# A minibinder against a bacterial PsbP C-terminal domain-containing protein

Target sequence: MGFFDKVLGKPAGGSSPVDRGDFRAHEAPQKGFSMAVPQDWIVAEDPDGLETHPKECARVADPASSRAISSPGARVTISDVAEPRQNVVKETIRTRSTAMTGHRMVRHIAGDVKNADFGIVYEYQYGPPESPIRALGIVAQKKNRLFTVSASGSAQDFEKNRGILEAIITSFKLH

Starting binder, 64 residues: MSKFLRDPEVQKAFSYVPPEFYKLSVDIALDIIGEILPGMGIYVTKKHKKELYEYLKEQIEKNK

The predicted pose of the binder on its target:
């Protein structure tokens, strides 16, 4: 039994990230999704999605800027699907995997994406061997919309924050 | 190139995407780089996203 089986299989009572008080519900009704975000994380939302990360991780890529100390975060990207089909999600995962240097799927995570027509949850790693990125991902389709979610960080930051990142991913739902 | 694009940390992010791929799909490459940069501790502003998009478009045009 893996960690996701434990989290997904937990009894309901107070298991949601919002019910535990460490997270707040982020509602994006015009974009058609919601998810839990840690109370102290910054949220940046635009028409095409959302990005969220800890306050202390903000670093603009300018040498004169302050620098981040750790880098976990999550993002949602929304795009249009002209012809919704069952295999668009799998094709998207294959395309993203091909575009990621050194991509390795760690595991396919059992369970559905709430209110999606089709969705896949998985864990993956990519990047140069000396500085890999580790991530939990969702690719989900509802009607003519494709949602890509990642909760990620450097391998070290991912493992340090795995519980938080898993909570974000398990809270994601479509409307 | 802008100051953002000349940043060595930003240039390192491109090593996470094979060069032949961002010549083929700007949107997917931008999505992946937008995942990588925060994972490296780099906050990406709206201006930075526009600069990345225009840079990737330019690379595609040069390689047609």

The site on this PsbP C-terminal domain-containing protein was a stretch of β-sheet bordered by short helices and loops. The binder's third helix lay along it, near the target's arginines R75 and R96 and tyrosines Y124 and Y126. Its first helix and the following loop met the target around A99, T101 and P128. Every structure and every change in binding described here came from computation, with nothing measured.

## Helix 3, helix 1 and the nearby loops

The D31->W variant seemed, in the prediction, to bind far less strongly than the starting design. Binder D31, in helix 3, had formed salt bridges with target R75 and R96 and a backbone hydrogen bond to R75. The variant could not be placed on the target with confidence. Tryptophan is bulky and uncharged, so it probably both crowded the site and deprived the arginines of a partner.

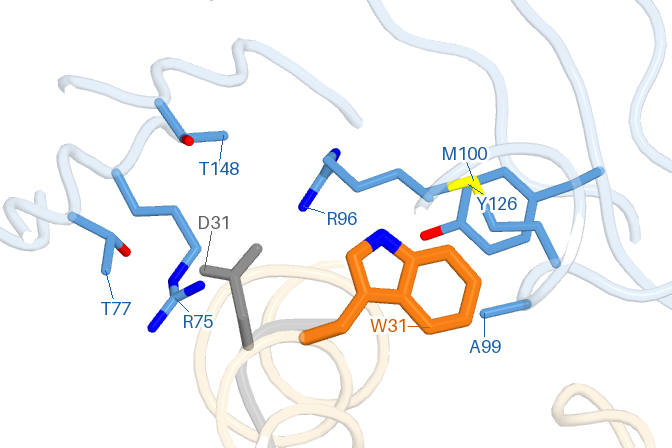
D31->W laid onto the earlier pose near target R75, T77 and R96, with the old side chain gray, the new one orange and target residues blue. Here and below, any dashes link polar atoms that lie close in one sampled model; the text goes by what most predictions agree on, which may be fewer bonds.

Engineered into the starting design, E35->G loosened predicted binding. Binder E35, one turn along the helix, had made a salt bridge with target R96, hydrogen-bonded to Y124 and S150, and rested against Y126 and S150. No reliable pose emerged with glycine, which has no side chain to do that work and also tends to destabilize helices.

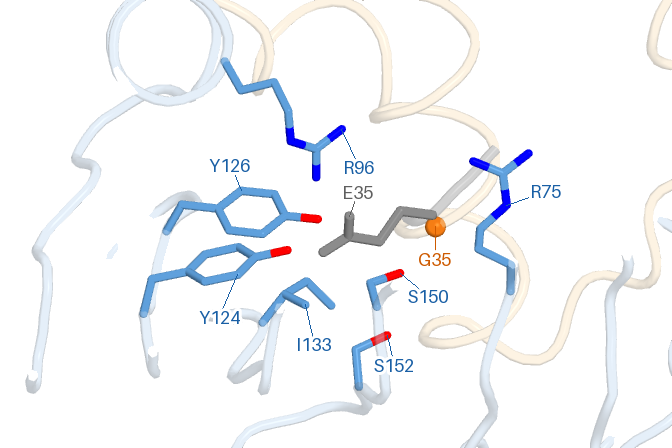
E35->G laid onto the earlier pose near target R96, Y124, Y126 and S150.

With Y16->F introduced, the prediction was looser binding. Binder Y16, in helix 1, had lain against target Y126, G127, P128 and I133. Its backbone hydrogen-bonded to target T101, and its hydroxyl to the side chain and backbone of S131. The variant's placement was uncertain. Since phenylalanine lacks only the hydroxyl, the link to S131 probably mattered.

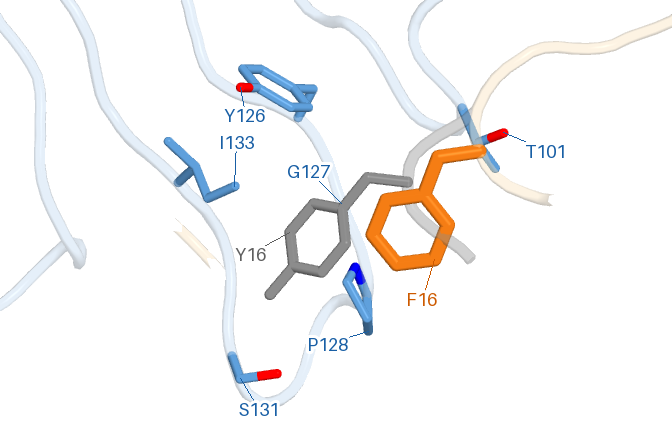
Y16->F beside target T101, Y126, P128, S131 and I133.

For E35->R, the computed call was weaker binding, without a dependable pose. The edit put a positive charge where the binder's glutamate had paired with target R96, close to R75. Repulsion was plausible, although the glycine result suggested that losing the glutamate was costly in itself.

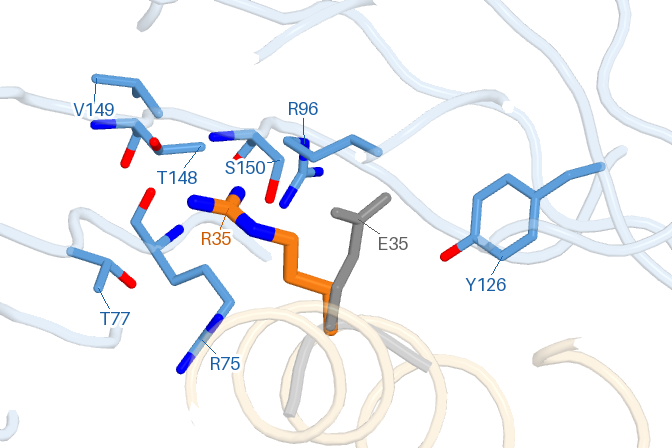
E35->R laid onto the earlier pose near target R75, R96, Y126 and S150.

I'd call F4->W + K12->D a loser for predicted binding. Binder F4, in the N-terminal loop, had made no consistent target contact, and K12, in helix 1, had only grazed target S131. The variant had no trustworthy pose. Such faint contacts did not explain the loss, and neither edit could be singled out.

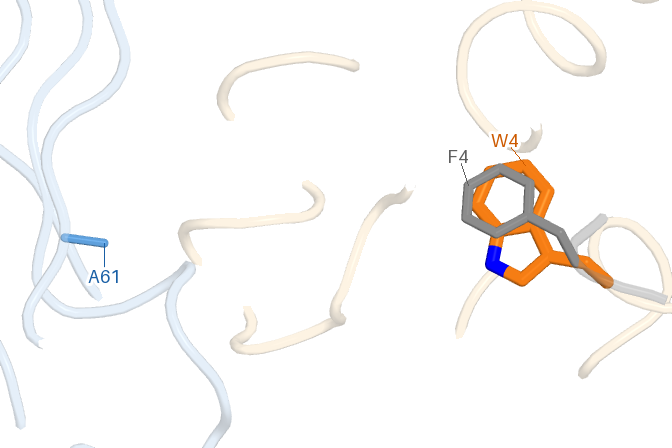
F4->W beside target A61.

The Y16->I variant appeared to bind much more weakly in the model than the starting design, and its position on the target was unresolved. Isoleucine offered neither a hydroxyl for target S131 nor a flat ring to lay against Y126 and P128. Its branching close to the backbone may also have suited the helix poorly.

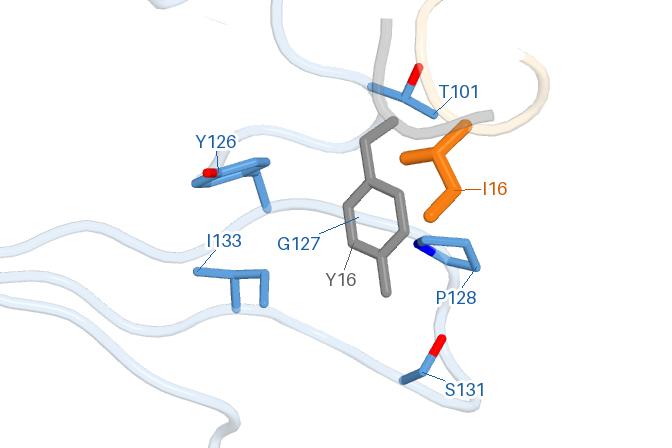
Y16->I laid onto the earlier pose near target Y126, P128, S131 and I133.

Built into the starting design, D31->N + Y43->Q weakened modelled binding and left no convincing pose. Asparagine kept the size of binder D31 but dropped the charge that had paired with target R75 and R96. Binder Y43, in the loop after helix 3, had merely brushed target A44 and A58. The lost charge was the likelier cause, though the edits were not separated.

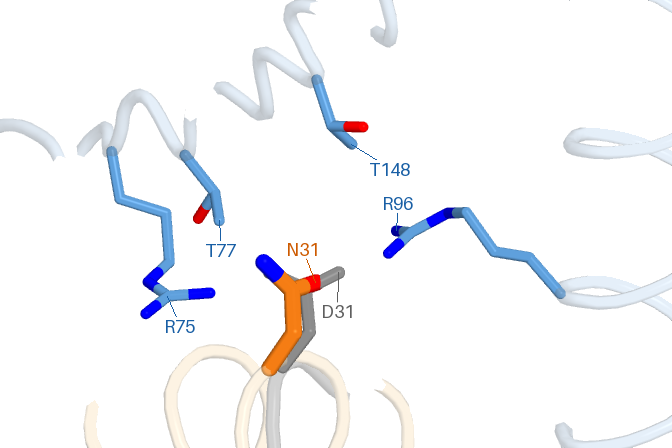
D31->N laid onto the earlier pose near target R75, T77 and R96.

Introducing E35->L gave looser predicted binding, again with uncertain placement. Leucine favors helices and offers a hydrophobic surface, but it could not pair with target R96 or hydrogen-bond to Y124 and S150. Alongside glycine and arginine, it pointed to the binder's carboxylate as the important feature here.

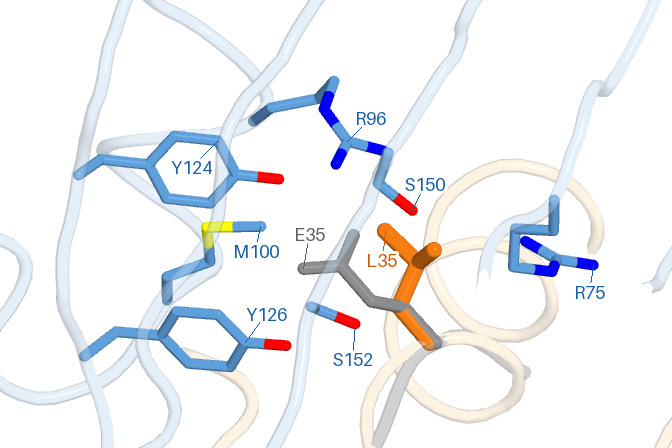
E35->L laid onto the earlier pose near target R96, Y124, Y126 and S150.

For Y16->L, the call was a drop in predicted binding, with no well-defined pose. The loss was smaller than with isoleucine, perhaps because leucine fits a helix better. All the replacements for binder Y16 lacked its hydroxyl, suggesting that hydrophobic contact with target Y126, P128 and I133 was not enough.

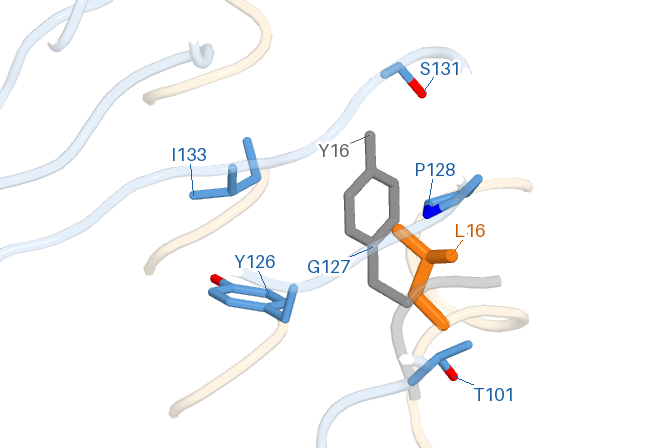
Y16->L laid onto the earlier pose near target Y126, P128, S131 and I133.

## The loops on either side of helix 1

I'd call D7->S a winner for predicted binding. Neither aspartate nor serine held a steady target contact from this spot in the binder's N-terminal loop, but the binder as a whole shifted. Its D27 came against target H53, its L37 met target I69, and its I36 formed a backbone hydrogen bond with target S70. Binder K49 lost its salt bridge to target D46.

Removing a negative charge near target D62 may have helped, but no direct contact accounted for the gain. This variant became the best design so far.

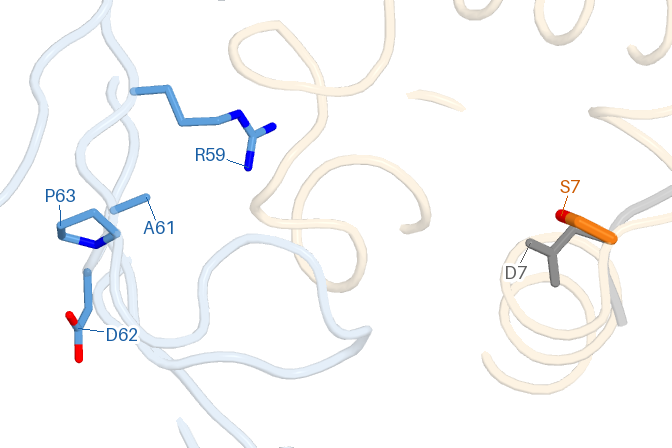
D7->S near target R59, A61, D62 and P63.

The V17->L variant seemed, by prediction, to bind far more strongly than the best design so far. Binder V17, just after helix 1, had made a backbone hydrogen bond to target T101, whereas leucine only skimmed A99. The pose moved again. Binder Y16 now leaned on target T101, and binder D27 touched target T52 and hydrogen-bonded to the backbone of H53. Binder S15 and Y16 gave up backbone hydrogen bonds to T101, and binder K12 left target I69.

The leucine's own contact was too slight to explain so large a gain, and it may instead have changed how the loop sat. V17->L was carried forward with D7->S.

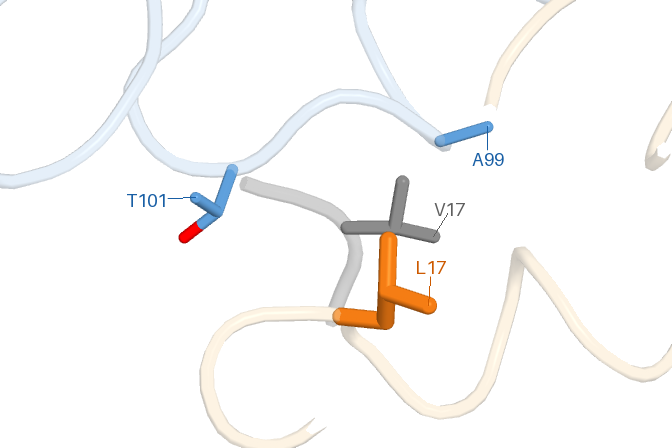
V17->L beside target A99 and T101.

## Helix 3 and its flanking loops

Added to the best design so far, P38->H + G39->A tightened predicted binding. In helix 3, binder P38 had only grazed target S70, and G39 had scarcely reached Y126 and I133. The histidine lay against target E51, G73, A74 and R75 and hydrogen-bonded to the backbones of T52 and A74, while the alanine packed against I133. As the pose adjusted, binder Y16 traded its packing on target T101 for a backbone hydrogen bond and settled against Y126 and G127. Binder D27 lost its hold on target T52 and H53.

Better filling of the surface was a likely reason, and replacing proline and glycine may also have steadied the helix. Neither edit could take the credit alone, and both were kept.

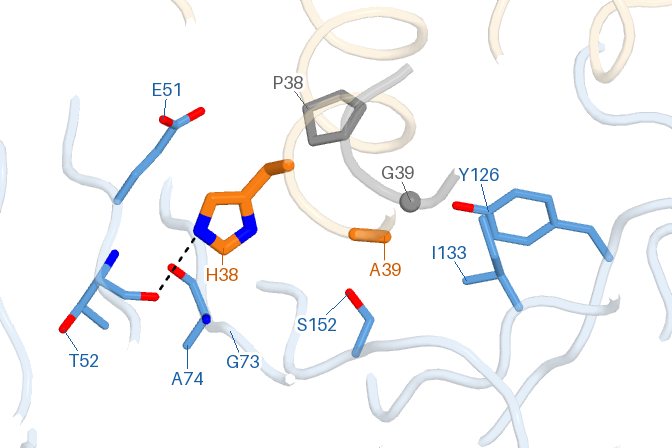
P38->H + G39->A among target E51, T52, G73, A74 and I133.

With P18->S + H38->F introduced, predicted binding held about steady. Binder P18, in the loop before helix 2, had rested on target A99, M100 and T101. Serine instead hydrogen-bonded to the backbones of T98 and A99. At binder position 38, phenylalanine kept the histidine's packing but lost its hydrogen bonds. Elsewhere, binder E35 gained a hydrogen bond to target S150, while binder Y16 lost one to T101.

A ring might have been sufficient at position 38, or gains and losses might have cancelled. The best design so far stayed as it was.

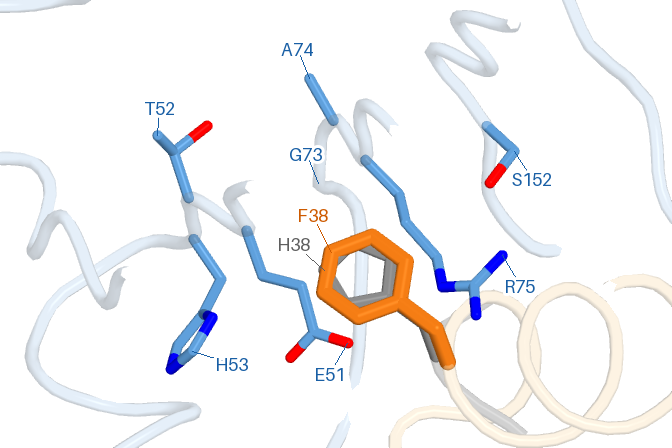
H38->F beside target E51, T52, G73, A74 and R75.

For P18->A + E35->P, the computed call was weaker binding than the best design so far. Alanine at binder position 18 still touched target A99 and hydrogen-bonded to its backbone. Proline at 35 touched only target I133, giving up the glutamate's salt bridge to R96, hydrogen bond to Y124 and packing on R75 and S150. The pose shifted, and binder Y16 lost contacts with target Y126, S131 and I133.

Proline can kink a helix, and the earlier losses at position 35 made it the main suspect, although it was not tested alone.

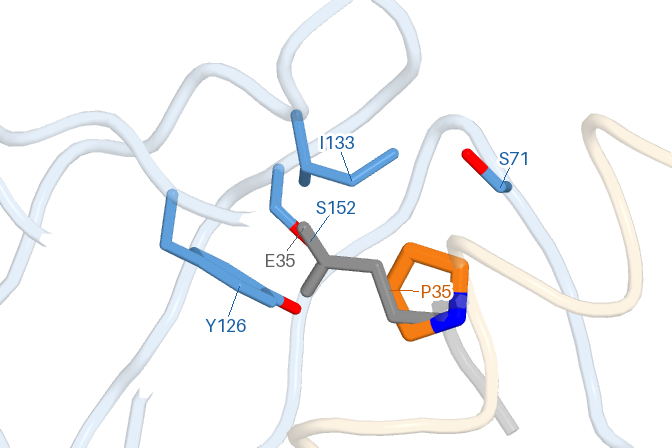
E35->P near target S71, Y126, I133 and S152, with the old binder laid onto the new pose.

I'd call Y43->F neutral for predicted binding. Binder Y43 had lightly touched target V60 and A61, and phenylalanine made similarly faint contact with these and R59. At this peripheral loop position the hydroxyl apparently contributed little. The edit was not kept.

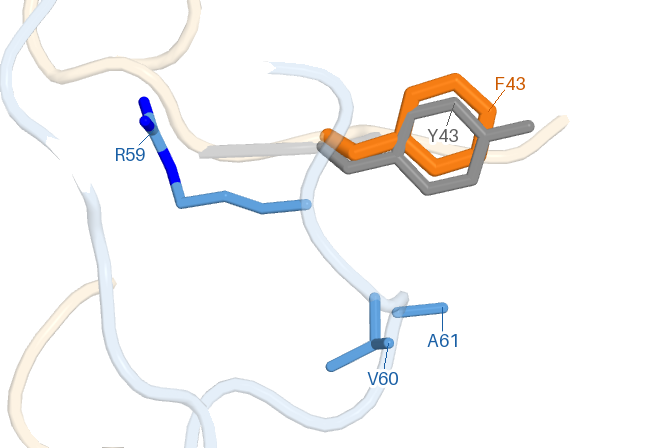
Y43->F beside target R59, V60 and A61.

The K3->Y variant appeared, in the model, to bind about as strongly as the best design so far. Binder K3, in the N-terminal loop, had formed a salt bridge with target D62, and tyrosine packed against P63 instead. Exposed salt bridges often add little because water competes for both charges, so this may have been an even trade. The lysine stayed.

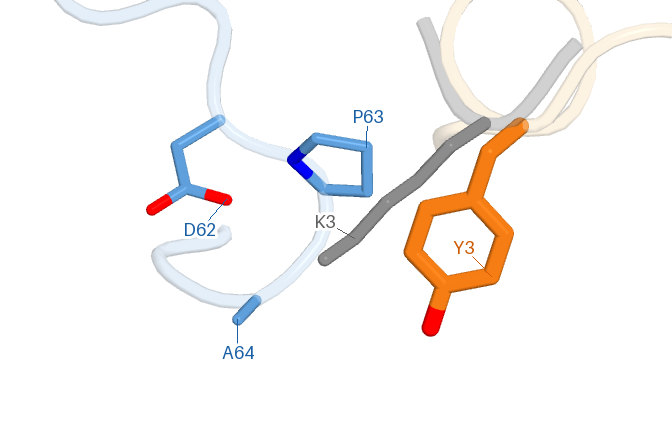
K3->Y beside target D62, P63 and A64.

Engineered into the best design so far, I28->N + A39->L loosened predicted binding. Both sat in the binder's helix 3. I28 had just reached target T95, and asparagine made no lasting contact. Leucine at 39 extended beyond the alanine's partner, target I133, to S152 and G153. Binder V10 and L24 picked up target P63 and A99, and binder E35 gained a hydrogen bond to target Y126. However, binder E35, H38 and M40 lost their packing on target S150, A74 and I133, respectively, as though the leucine had nudged the helix out of place.

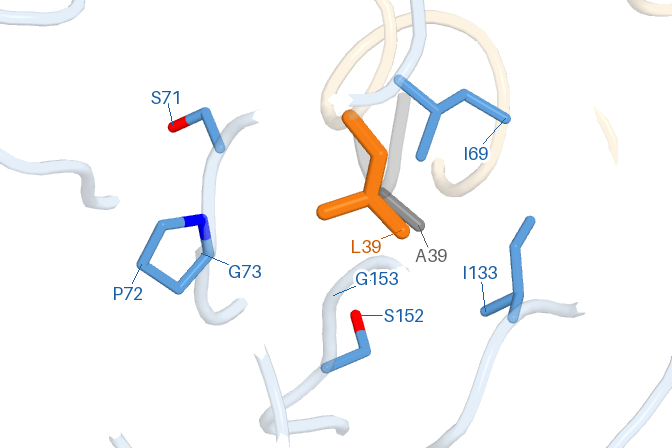
A39->L, from the variant that also carried I28->N, near target S71, I133, S152 and G153.

Introducing A39->L alone gave much looser predicted binding than the best design so far. The leucine touched target S71, I133, S152 and G153 and made a backbone hydrogen bond with S70, yet binder E35, H38 and M40 lost the same packing as before. This isolated the leucine as harmful, probably because it gained contacts at its neighbors' expense in a tight space. The contacts did not explain why the loss had been milder with I28->N present.

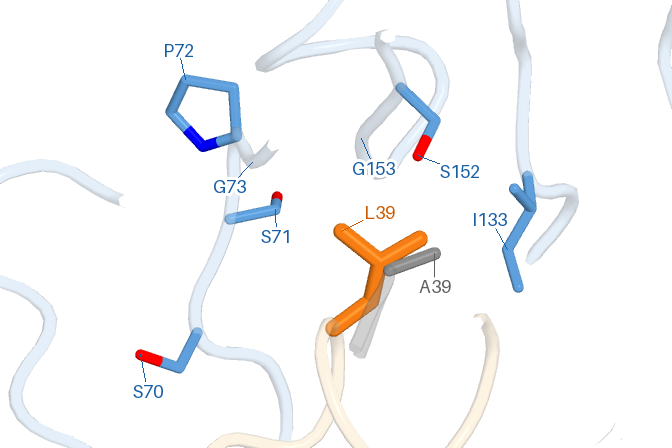
A39->L on its own near target S70, S71, I133, S152 and G153.

For Y43->L, the call was no real difference in predicted binding. Leucine packed against target A61, where the binder's tyrosine had only brushed V60 and A61. As with phenylalanine, the side chain at this edge seemed to matter little, and the edit was not kept.

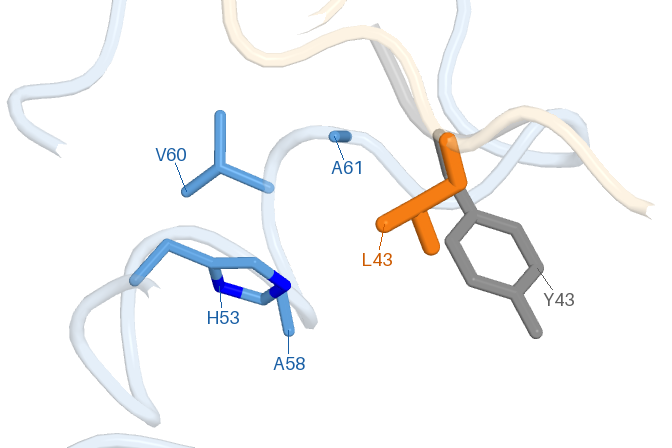
Y43->L near target H53, A58, V60 and A61.

## The whole interface

The best design overall carried D7->S + V17->L + P38->H + G39->A. It was predicted to bind far more strongly than the starting design, and its interface was modelled with confidence.

Final sequence: MSKFLRSPEVQKAFSYLPPEFYKLSVDIALDIIGEILHAMGIYVTKKHKKELYEYLKEQIEKNK

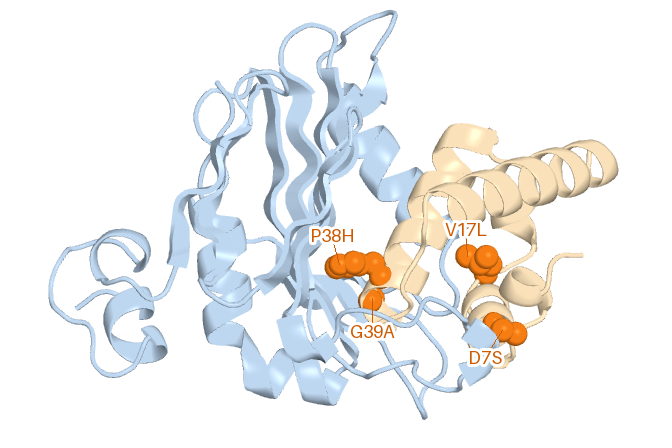
The final complex, with the target pale blue, the binder pale orange and the side chains that differ from the start as orange spheres.

The predictions favored a binder that answered the target's arginines with acidic side chains on helix 3. In the final model, binder D31 paired with target R75 and hydrogen-bonded to T77, while binder E35 paired with target R96 and hydrogen-bonded to Y124. They also favored tyrosine at binder position 16, with its ring against target Y126, P128 and I133 and its hydroxyl on S131. Around these anchors, binder P18, F21, I32, I36 and M40 supplied hydrophobic packing against target A99, M100, Y126 and I133.

Further along helix 3, the favored combination was a ring at binder position 38, against target E51 and G73 to R75, with a small alanine at 39 against I133. Serine at binder position 7, which rested on target P63 in the final model, and leucine at 17 were also preferred, possibly through their effects on the pose. Binder positions 3 and 43 tolerated the single edits tried there.

The predictions argued against removing the negative charge at binder position 31 or 35, replacing Y16 with a purely hydrophobic residue, or putting a side chain as large as leucine at 39.